A nanobody against a STAS/SEC14 domain-containing protein, mutation by mutation

The surface this nanobody covers is a mostly helical patch on a STAS/SEC14 domain-containing protein from Polyangiaceae. Nonpolar side chains run along it, mixed with small polar groups and flanked by charged ones. Nothing here is measured: the structures are computed, and each mutation's effect is inferred from them.

The target sequence is: MSTSSSFEERFGPHRLRFEAPNQICTVLDGSLSVDEAQGIIDRIYEIGRKHGPLLSMLDVTRYKTSGERVRQVFLRGSTERIPVVAGAIFGASFPIRIAMSMVLTAGAHILPSRFSFPVTFVATEAEARAWLASHRPADSERTGPGELLPTGT

The starting nanobody is: QVQLVESGGGSVQAGGSLRLSCAASGNTSNIAMMGWFRQAPGKEREGVAALFKHFGDTYYADSVKGRFTVSLDNAKNTVYLQMNSLKPEDTALYYCAAGDIDSVGSDDFFDGLLYWGQGTQVTVSA

The two are predicted to dock like this:
């Protein structure tokens, strides 16, 4: 396990960043191709196998809508649960919020085992991080013996 | 197929209120979202408010927060927009929209994801 390494990978103009110990941050920039969507979801599964259940933050501030074939990457793929325990999406315009909410709703209806985690839409990265902090798995990272970190701040 | 019929538009002075209604008919069992858009003369269509059934949450444009309320009567398949403290800049043609789970498989974001009403005019005079 690389305990010191956050890392970032590109999928076209999009970025997937891992923040140790268990958070991913995806930045969508422009339209998403089928290959880019498939690459990102495959990489999320790989990270989850290595680091356990993930907190997912998704920045859609610069995201543009994608066609049916891209949506099908998420809706017709494996029934394997996405290794995310909570997801927060920020920066969505109203059209993007509609599109993403409908994909998530269809996913929960069609592939409930794959889409079995809470998702929220918030305005800002700070709000997304605060919400995800309230949903983190059992506390395994402490600063020292007997010290408690403030939560939710 | 889903058909949407808006009503409740009209003219009102600034500070006044109106309530828009949108009745959905046809194959409504898989509607996941209902909401309101508006288009003022010379401007692009913008989202106003929406209700998302699966997540149980609502969306409001910043310009209408605290003044407008979206609500749903599931028994009537009817979404409402209560518009209070109206301003001249709220003048627009208001459109009802509904998203069906089945439309997720269509080609286009708005044209393929949403059913649209014909629109109802709201005019707010100073």
């Amino acid at each position: 396990m690389s305990t010191s390494s956050s890392f970032e990978e590109r999928f076209g103009p999009h970025r997937l960043r891992f923040e140790a110990p268990n958070q991913i941050c995806t930045v969508l920039d422009g339209s998403l191709s089928v290959d880019e969507a498939q690459g990102i979801i495959d990489r999320i599964y790989e990270i989850g196998r290595k680091h356990g259940p993930l907190l997912s933050m998704l920045d859609v501030t610069r995201y543009k809508t994608s066609g049916e074939r891209v949506r099908q990457v998420f809706l017709r793929g494996s029934t394997e649960r996405i290794p995310v325990v909570a997801g927060a999406i920020f920066g969505a315009s109203f059209p993007i919020r509609i599109a993403m909410s409908m994909v998530l709703t269809a996913g929960a209806h069609i592939l409930p085992s794959r889409f079995s985690f809470p998702v929220t839409f918030v305005a800002t990265e700070a709000e997304a991080r605060a919400w995800l902090a309230s949903h983190r798995p059992a506390d395994s990272e402490r600063t020292g013996p007997g010290e408690l970190l403030p939560t939710g701040t | 197929q889903v058909q949407l019929v808006e009503s409740g538009g009209g003219s009102v002075q600034a500070g006044g209120s109106l309530r828009l209604s949108c009745a959905a008919s046809g194959n409504t069992s898989n509607i996941a979202m209902m909401g309101w858009f508006r288009q003022a003369p010379g401007k692009e269509r913008e989202g106003v408010a929406a209700l998302f059934k699966h997540f149980g949450d609502t969306y409001y444009a910043d310009s209408v927060k605290g003044r407008f309320t979206v609500s749903l009567d599931n028994a009537k398949n009817t979404v409402y927009l209560q518009m209070n403290s109206l301003k001249p800049e709220d003048t627009a043609l208001y459109y009802c929209a509904a998203g069906d789970i089945d439309s997720v498989g269509s080609d286009d974001f708005f044209d393929g994801l949403l059913y649209w009403g014909q629109g109802t005019q709201v005019t707010v005079s100073a």

Residues are numbered sequentially along each chain, without antibody conventions. At the start, the binder's CDR2 loop lies along the target helix from F94 to A108, with binder F52 against target R97, I98 and S101. CDR1 and framework residue F37 touch the same helix, as does CDR3, which also reaches target T65, E68 and R71. Each variant is made from, and compared with, the best design so far, called the template.

Variant 1. Together, A50L, D107S and F110V likely disfavor complex formation. In the template, binder A50 touches target F94, binder D107 sits near the like charge of target E68, and binder F110 rests on target P95. The variant cannot be placed reliably on the target, so its contacts are unknown. Removing a repulsion ought to help, but crowding at position 50 or losing the ring at 110 may outweigh that. The template stays.

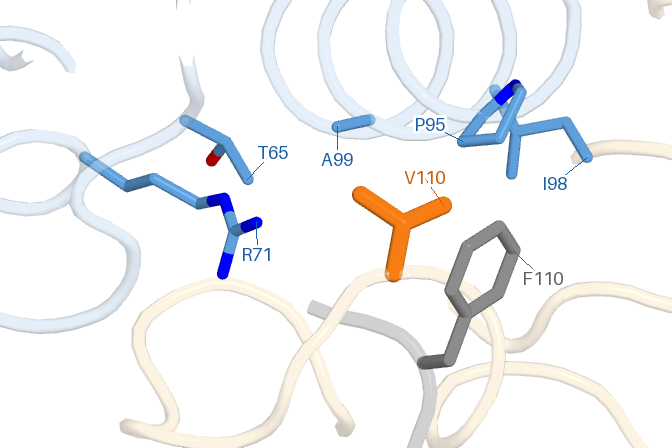
Binder mutation F110V near target P95, I98 and A99, with the old side chain gray, the new one orange and target residues blue. Throughout, dashed lines are the polar contacts of just the one model drawn; the text goes by what most predictions agree on, which may be fewer bonds.

Variant 2. With S106D and L114I, both in CDR3, the binder's predicted hold on the target is weaker. Binder S106 has a backbone hydrogen bond to target R71, and binder L114 leans on target I98. An aspartate near an arginine sounds attractive, and isoleucine only moves a branch, yet no dependable structure emerges to explain the loss. Neither mutation is kept.

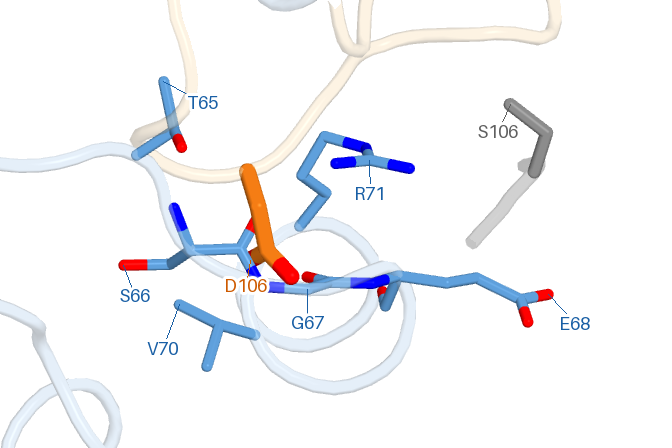
Binder mutation S106D near target E68 and R71, with the variant laid onto the template's pose.

Variant 3. The variant carrying V104A, S106W and L113Q shows greatly reduced predicted binding. Binder V104 nestles among target R71, L75, M102 and A106, while binder L113 touches target A99. These mutations shrink one nonpolar contact, make another polar and put a bulky ring beside target R71. Any of them could hurt, but the modelled complex is too uncertain to tell, and all are dropped.

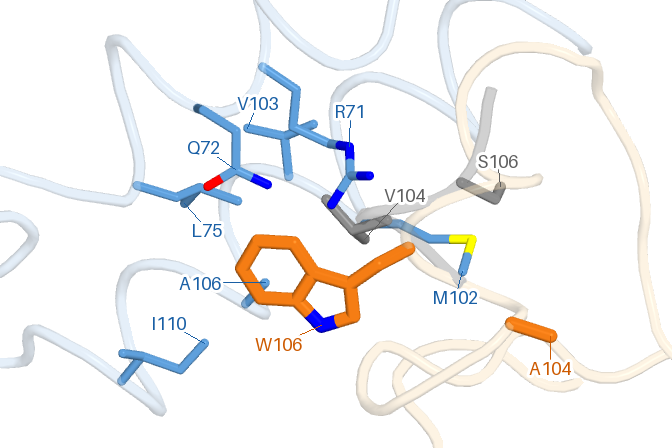
Binder mutations S106W and V104A with target R71, L75, M102 and A106.

Variant 4. Once F109E is in the sequence, affinity is expected to be higher. This CDR3 phenylalanine lies against target T65, P95, I96 and A99, whereas the glutamate finds no lasting partner. The contacts do not explain the gain, though perhaps the loop settles more easily without a ring in that particular spot. This variant becomes the template.

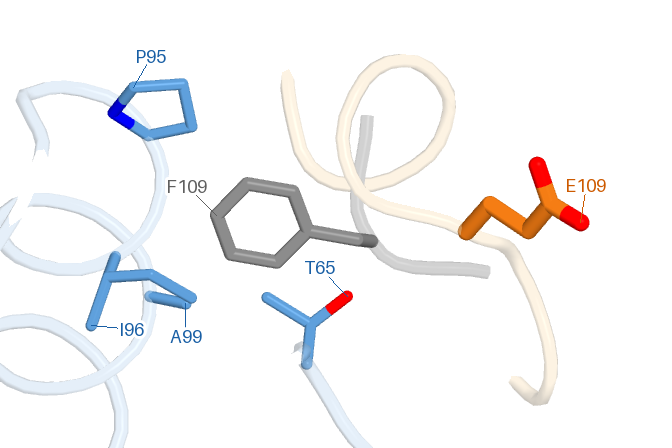
Binder mutation F109E with target T65, P95, I96 and A99.

Variant 5. What F52H and D100G do to predicted binding is weaken it sharply. Binder F52 covers target R97, I98 and S101, while binder D100 in CDR3 only grazes target M102. Histidine is smaller and more polar than phenylalanine, and glycine may loosen the loop. The variant has no trustworthy placement, the two effects cannot be separated, and the template stands.

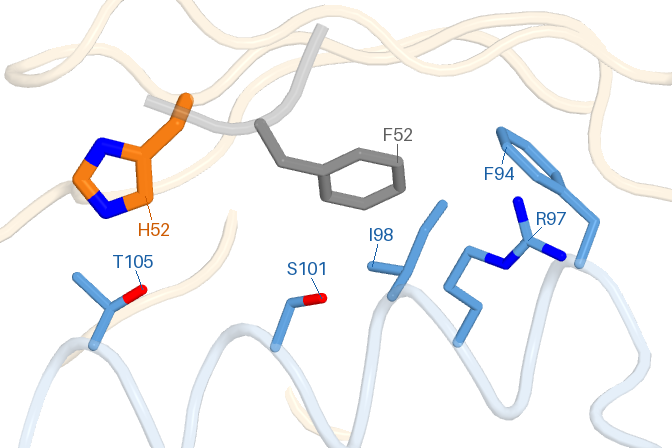
Binder mutation F52H against target R97, I98 and S101.

Variant 6. The binder bearing F110Y is predicted to stick to the target about as well as the template. Either ring rests on target P95 and I98, which suggests that the aromatic face supplies the contact and the added hydroxyl is simply tolerated. The template keeps phenylalanine.

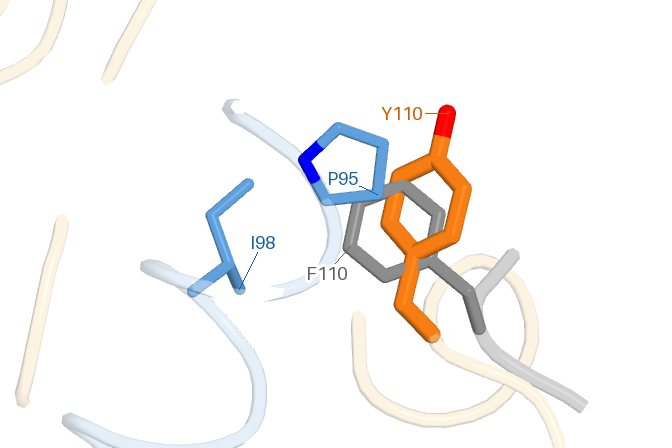
Binder mutation F110Y beside target P95 and I98.

Variant 7. Combining F52Y, S106H and L114I likely disfavors complex formation strongly. These binder positions face target R97, I98 and S101 from CDR2, and target R71 and I98 from CDR3, but the new contacts cannot be read with confidence. A hydroxyl may be harder to accommodate at binder position 52 than at 110, although either companion mutation could be responsible. None is carried forward.

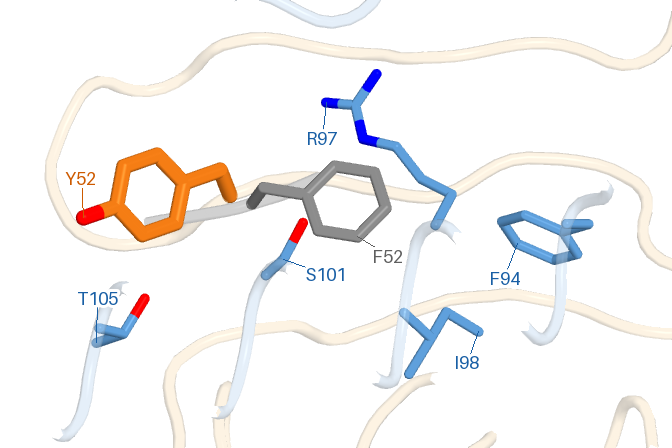
Binder mutation F52Y near target R97, I98 and S101, with the variant overlaid on the template's pose.

Variant 8. In the variant with A50L and F110A, the binder's computed hold is far weaker. Alanine removes the ring that lies on target P95 and I98, while leucine adds bulk next to target F94. No clear binding arrangement results, and both are discarded. As in variant 1, A50L comes with a smaller residue at 110, so neither position can be blamed alone.

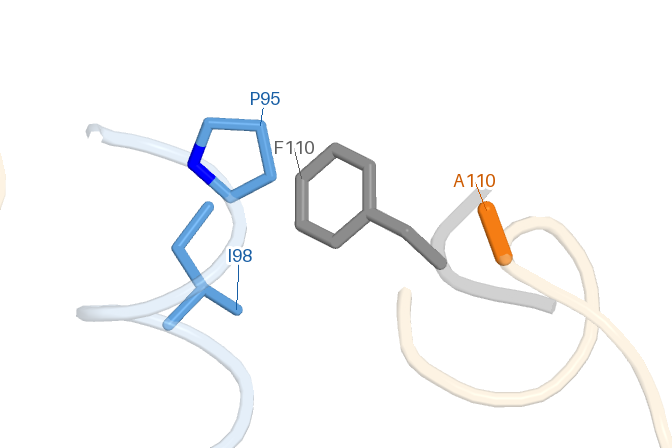
Binder mutation F110A beside target P95 and I98.

Variant 9. The L114S variant shows reduced binding in the prediction. Serine gives up the leucine's contact with target I98, binder F110 also leaves that residue, and binder L113 leaves target M102. Binder A32 now reaches target M102 and binder I101 gains a backbone hydrogen bond to target R71, apparently without compensating. The leucine may brace a small nonpolar cluster, and it stays.

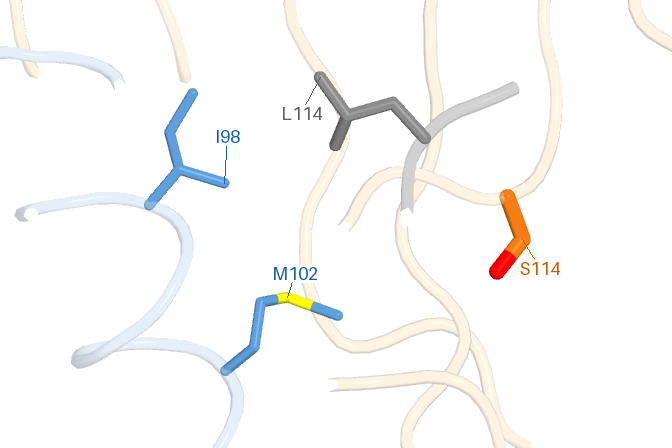
Binder mutation L114S with target I98 and M102.

Variant 10. With G105E in place, expected affinity is about unchanged. This CDR3 glycine skims target E68, R71 and Q72, and the glutamate forms a salt bridge with target R76. Exposed charge pairs often gain little because both partners already interact well with water, which may apply here. The mutation is not adopted.

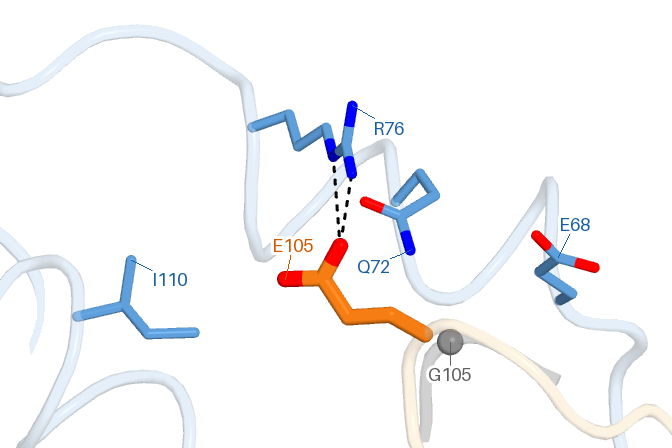
Binder mutation G105E near target E68, Q72 and R76.

Variant 11. The modelled effect of F52L and S103A is to weaken binding greatly. Binder S103 in CDR3 has only glancing contact with target R71 and M102, so suspicion falls on position 52, where leucine keeps nonpolar character but loses the flat ring against target I98 and its neighbors. That remains an inference, since the mutations come together and the variant's placement is uncertain. Both are dropped.

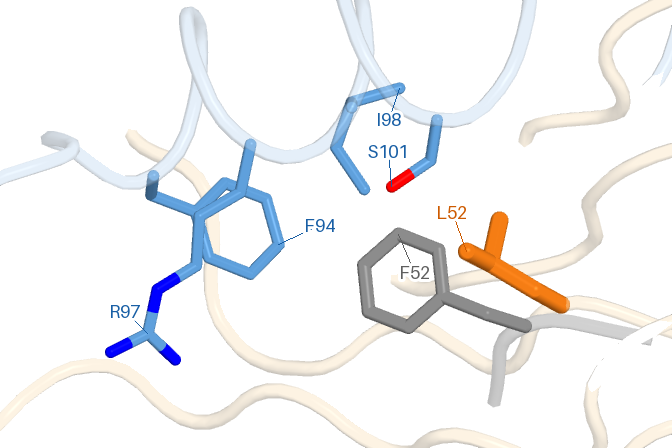
Binder mutation F52L with target F94, R97, I98 and S101.

Variant 12. The binder bearing D57N is predicted to stick less well than the template. Binder D57 in CDR2 forms a salt bridge with target R97, which the asparagine hardly reaches. The two side chains are nearly the same size, so the lost charge is the probable cause, with nothing gained to replace it. The template keeps aspartate.

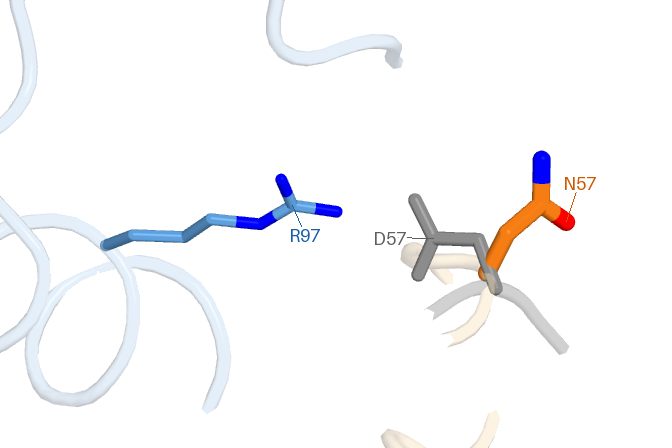
Binder mutation D57N beside target R97.

Variant 13. Y59L with D100E likely disfavors complex formation. Binder Y59 touches target F94, and the leucine extends this to target R97 and I98, while position 100 still only brushes target M102. Elsewhere, binder M33, A50 and F52 lose their contacts with target I98, F94 and R97, respectively. A local gain seems to cost the surrounding packing, and neither mutation is kept.

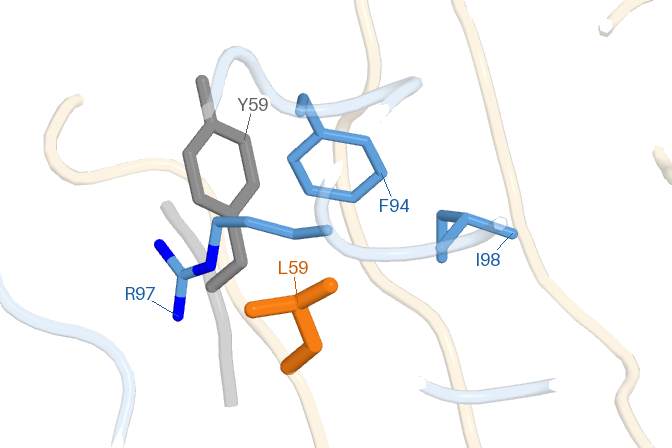
Binder mutation Y59L with target F94, R97 and I98.

Variant 14. In the F52G variant, the binder's predicted hold is far weaker. Glycine retains none of the ring's contacts with target R97, I98 and S101. The binder also shifts, parting its F37 from target I98 and its F55 from target S101. This mutation isolates position 52 and suggests that the phenylalanine, which stays, helps seat the whole binder.

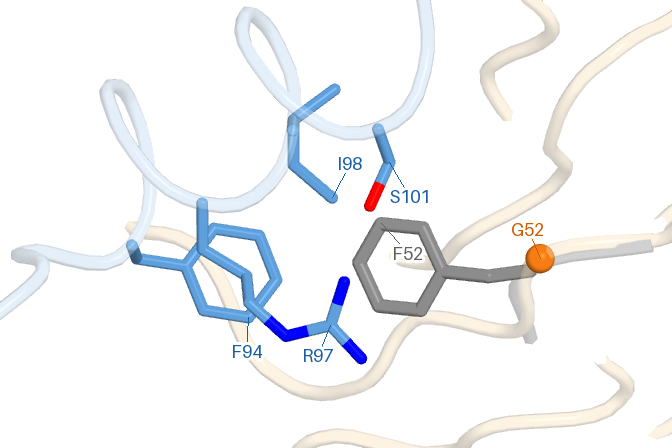
Binder mutation F52G with target F94, R97, I98 and S101.

Variant 15. The H54Y variant shows essentially unchanged computed binding. This CDR2 histidine lies against target T105, and the larger tyrosine also reaches target A108. Touching an alanine's methyl group may bury too little extra surface to matter. The template stays as it is.

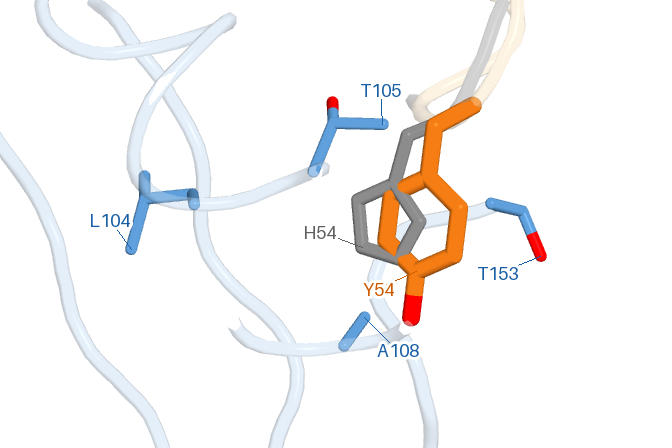
Binder mutation H54Y near target L104, T105 and A108.

Variant 16. Once H54R and Y59H are in the sequence, predicted affinity is higher. Binder position 54 still touches target T105, and position 59 still touches target F94, so the contacts do not reveal the cause. Arginine's long stem and histidine's ring can both pack against neighbors, but neither can be credited alone. Both enter the template, joining F109E.

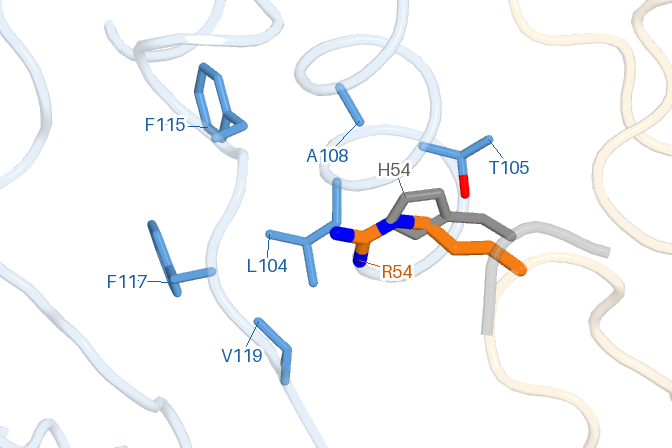
Binder mutation H54R near target L104, T105, A108 and F115.

Variant 17. What D57F, E109Y and L113F are predicted to do to binding is strengthen it. Binder position 57 trades its salt bridge for contact with target S101, L104, V119 and F121, a largely nonpolar patch spanning helix and strand. Binder Y109, unlike the glutamate, engages target F94, P95 and I98, while position 113 stays on target M102. The binder shifts: its F52 gains target M102, its F55 gains target A108, and its H59 hydrogen-bonds to target R97. Binder A32, M33 and F37 release target T105, I98 and F94, respectively. Unlike asparagine, a ring at 57 may repay the lost charge by burying nonpolar surface, though the gain belongs to all three mutations together. All join the template.

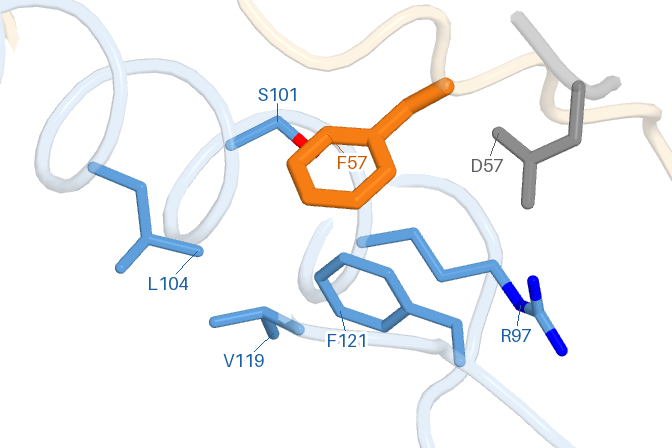
Binder mutation D57F with target R97, S101, L104, V119 and F121.

Variant 18. The binder bearing I101F, F110Q and G112Y, all in CDR3, is expected to stick better than the template. Binder F101 keeps the isoleucine's partners, target T105 and H109. Position 110 is already disengaged in this template and remains so, which may make glutamine harmless. Where binder G112 merely grazes target M102, tyrosine lies against both A99 and M102. Binder F55 gains target T105 and binder V104 gains target E68, while binder H59 leaves target I98 and binder F113 leaves target M102. Broader aromatic cover of the helix is a plausible reason, but no mutation is isolated. All three are kept.

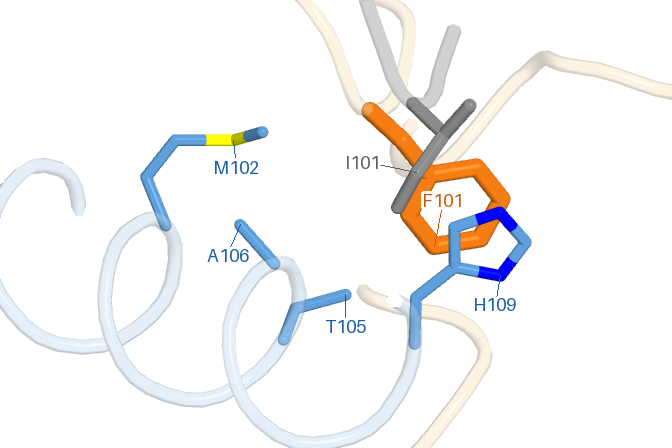
Binder mutation I101F near target M102, T105, A106 and H109.

Variant 18 is the best design overall and is predicted to bind far better than the start, with a confidently modelled interface. It carries H54R, D57F, Y59H, I101F, F109Y, F110Q, G112Y and L113F.

Its sequence is: QVQLVESGGGSVQAGGSLRLSCAASGNTSNIAMMGWFRQAPGKEREGVAALFKRFGFTHYADSVKGRFTVSLDNAKNTVYLQMNSLKPEDTALYYCAAGDFDSVGSDDYQDYFLYWGQGTQVTVSA

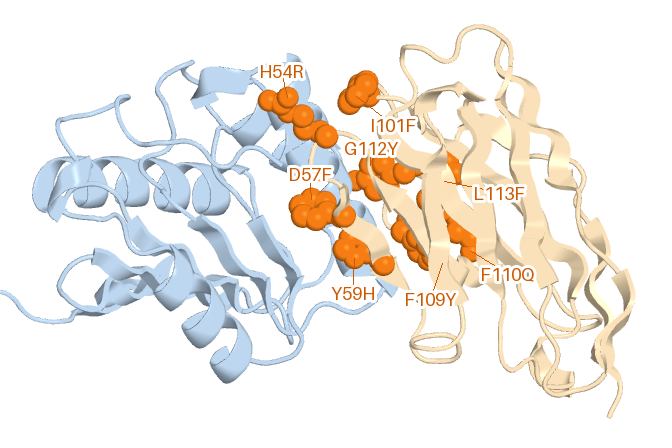
The whole final complex, with the target pale blue, the binder pale orange and side chains that differ from the start as orange spheres.

For this target, the predictions favor aromatic side chains along the helix from F94 to H109. In CDR2, they favor phenylalanine at binder position 52, over target I98, S101 and M102, with binder F55 and F57 covering target L104 and the neighboring strand. Binder R54 lies on target T105 and A108, and binder H59 supplies hydrogen bonds to target R97 and S101. In CDR3, they favor rings at 101, 109, 112 and 113, although these arrive in groups, and at 109 the starting phenylalanine fares worse than glutamate, so a ring's value seems to depend on its setting.

The predictions argue most strongly against replacing binder F52, since every variant that does so fares far worse. They also disfavor removing the charge at 57 without supplying packing, and putting serine at 114 while that position rests on target I98. An extra salt bridge or a small added contact need not help: what the predictions favor is nonpolar packing that works together across the helix.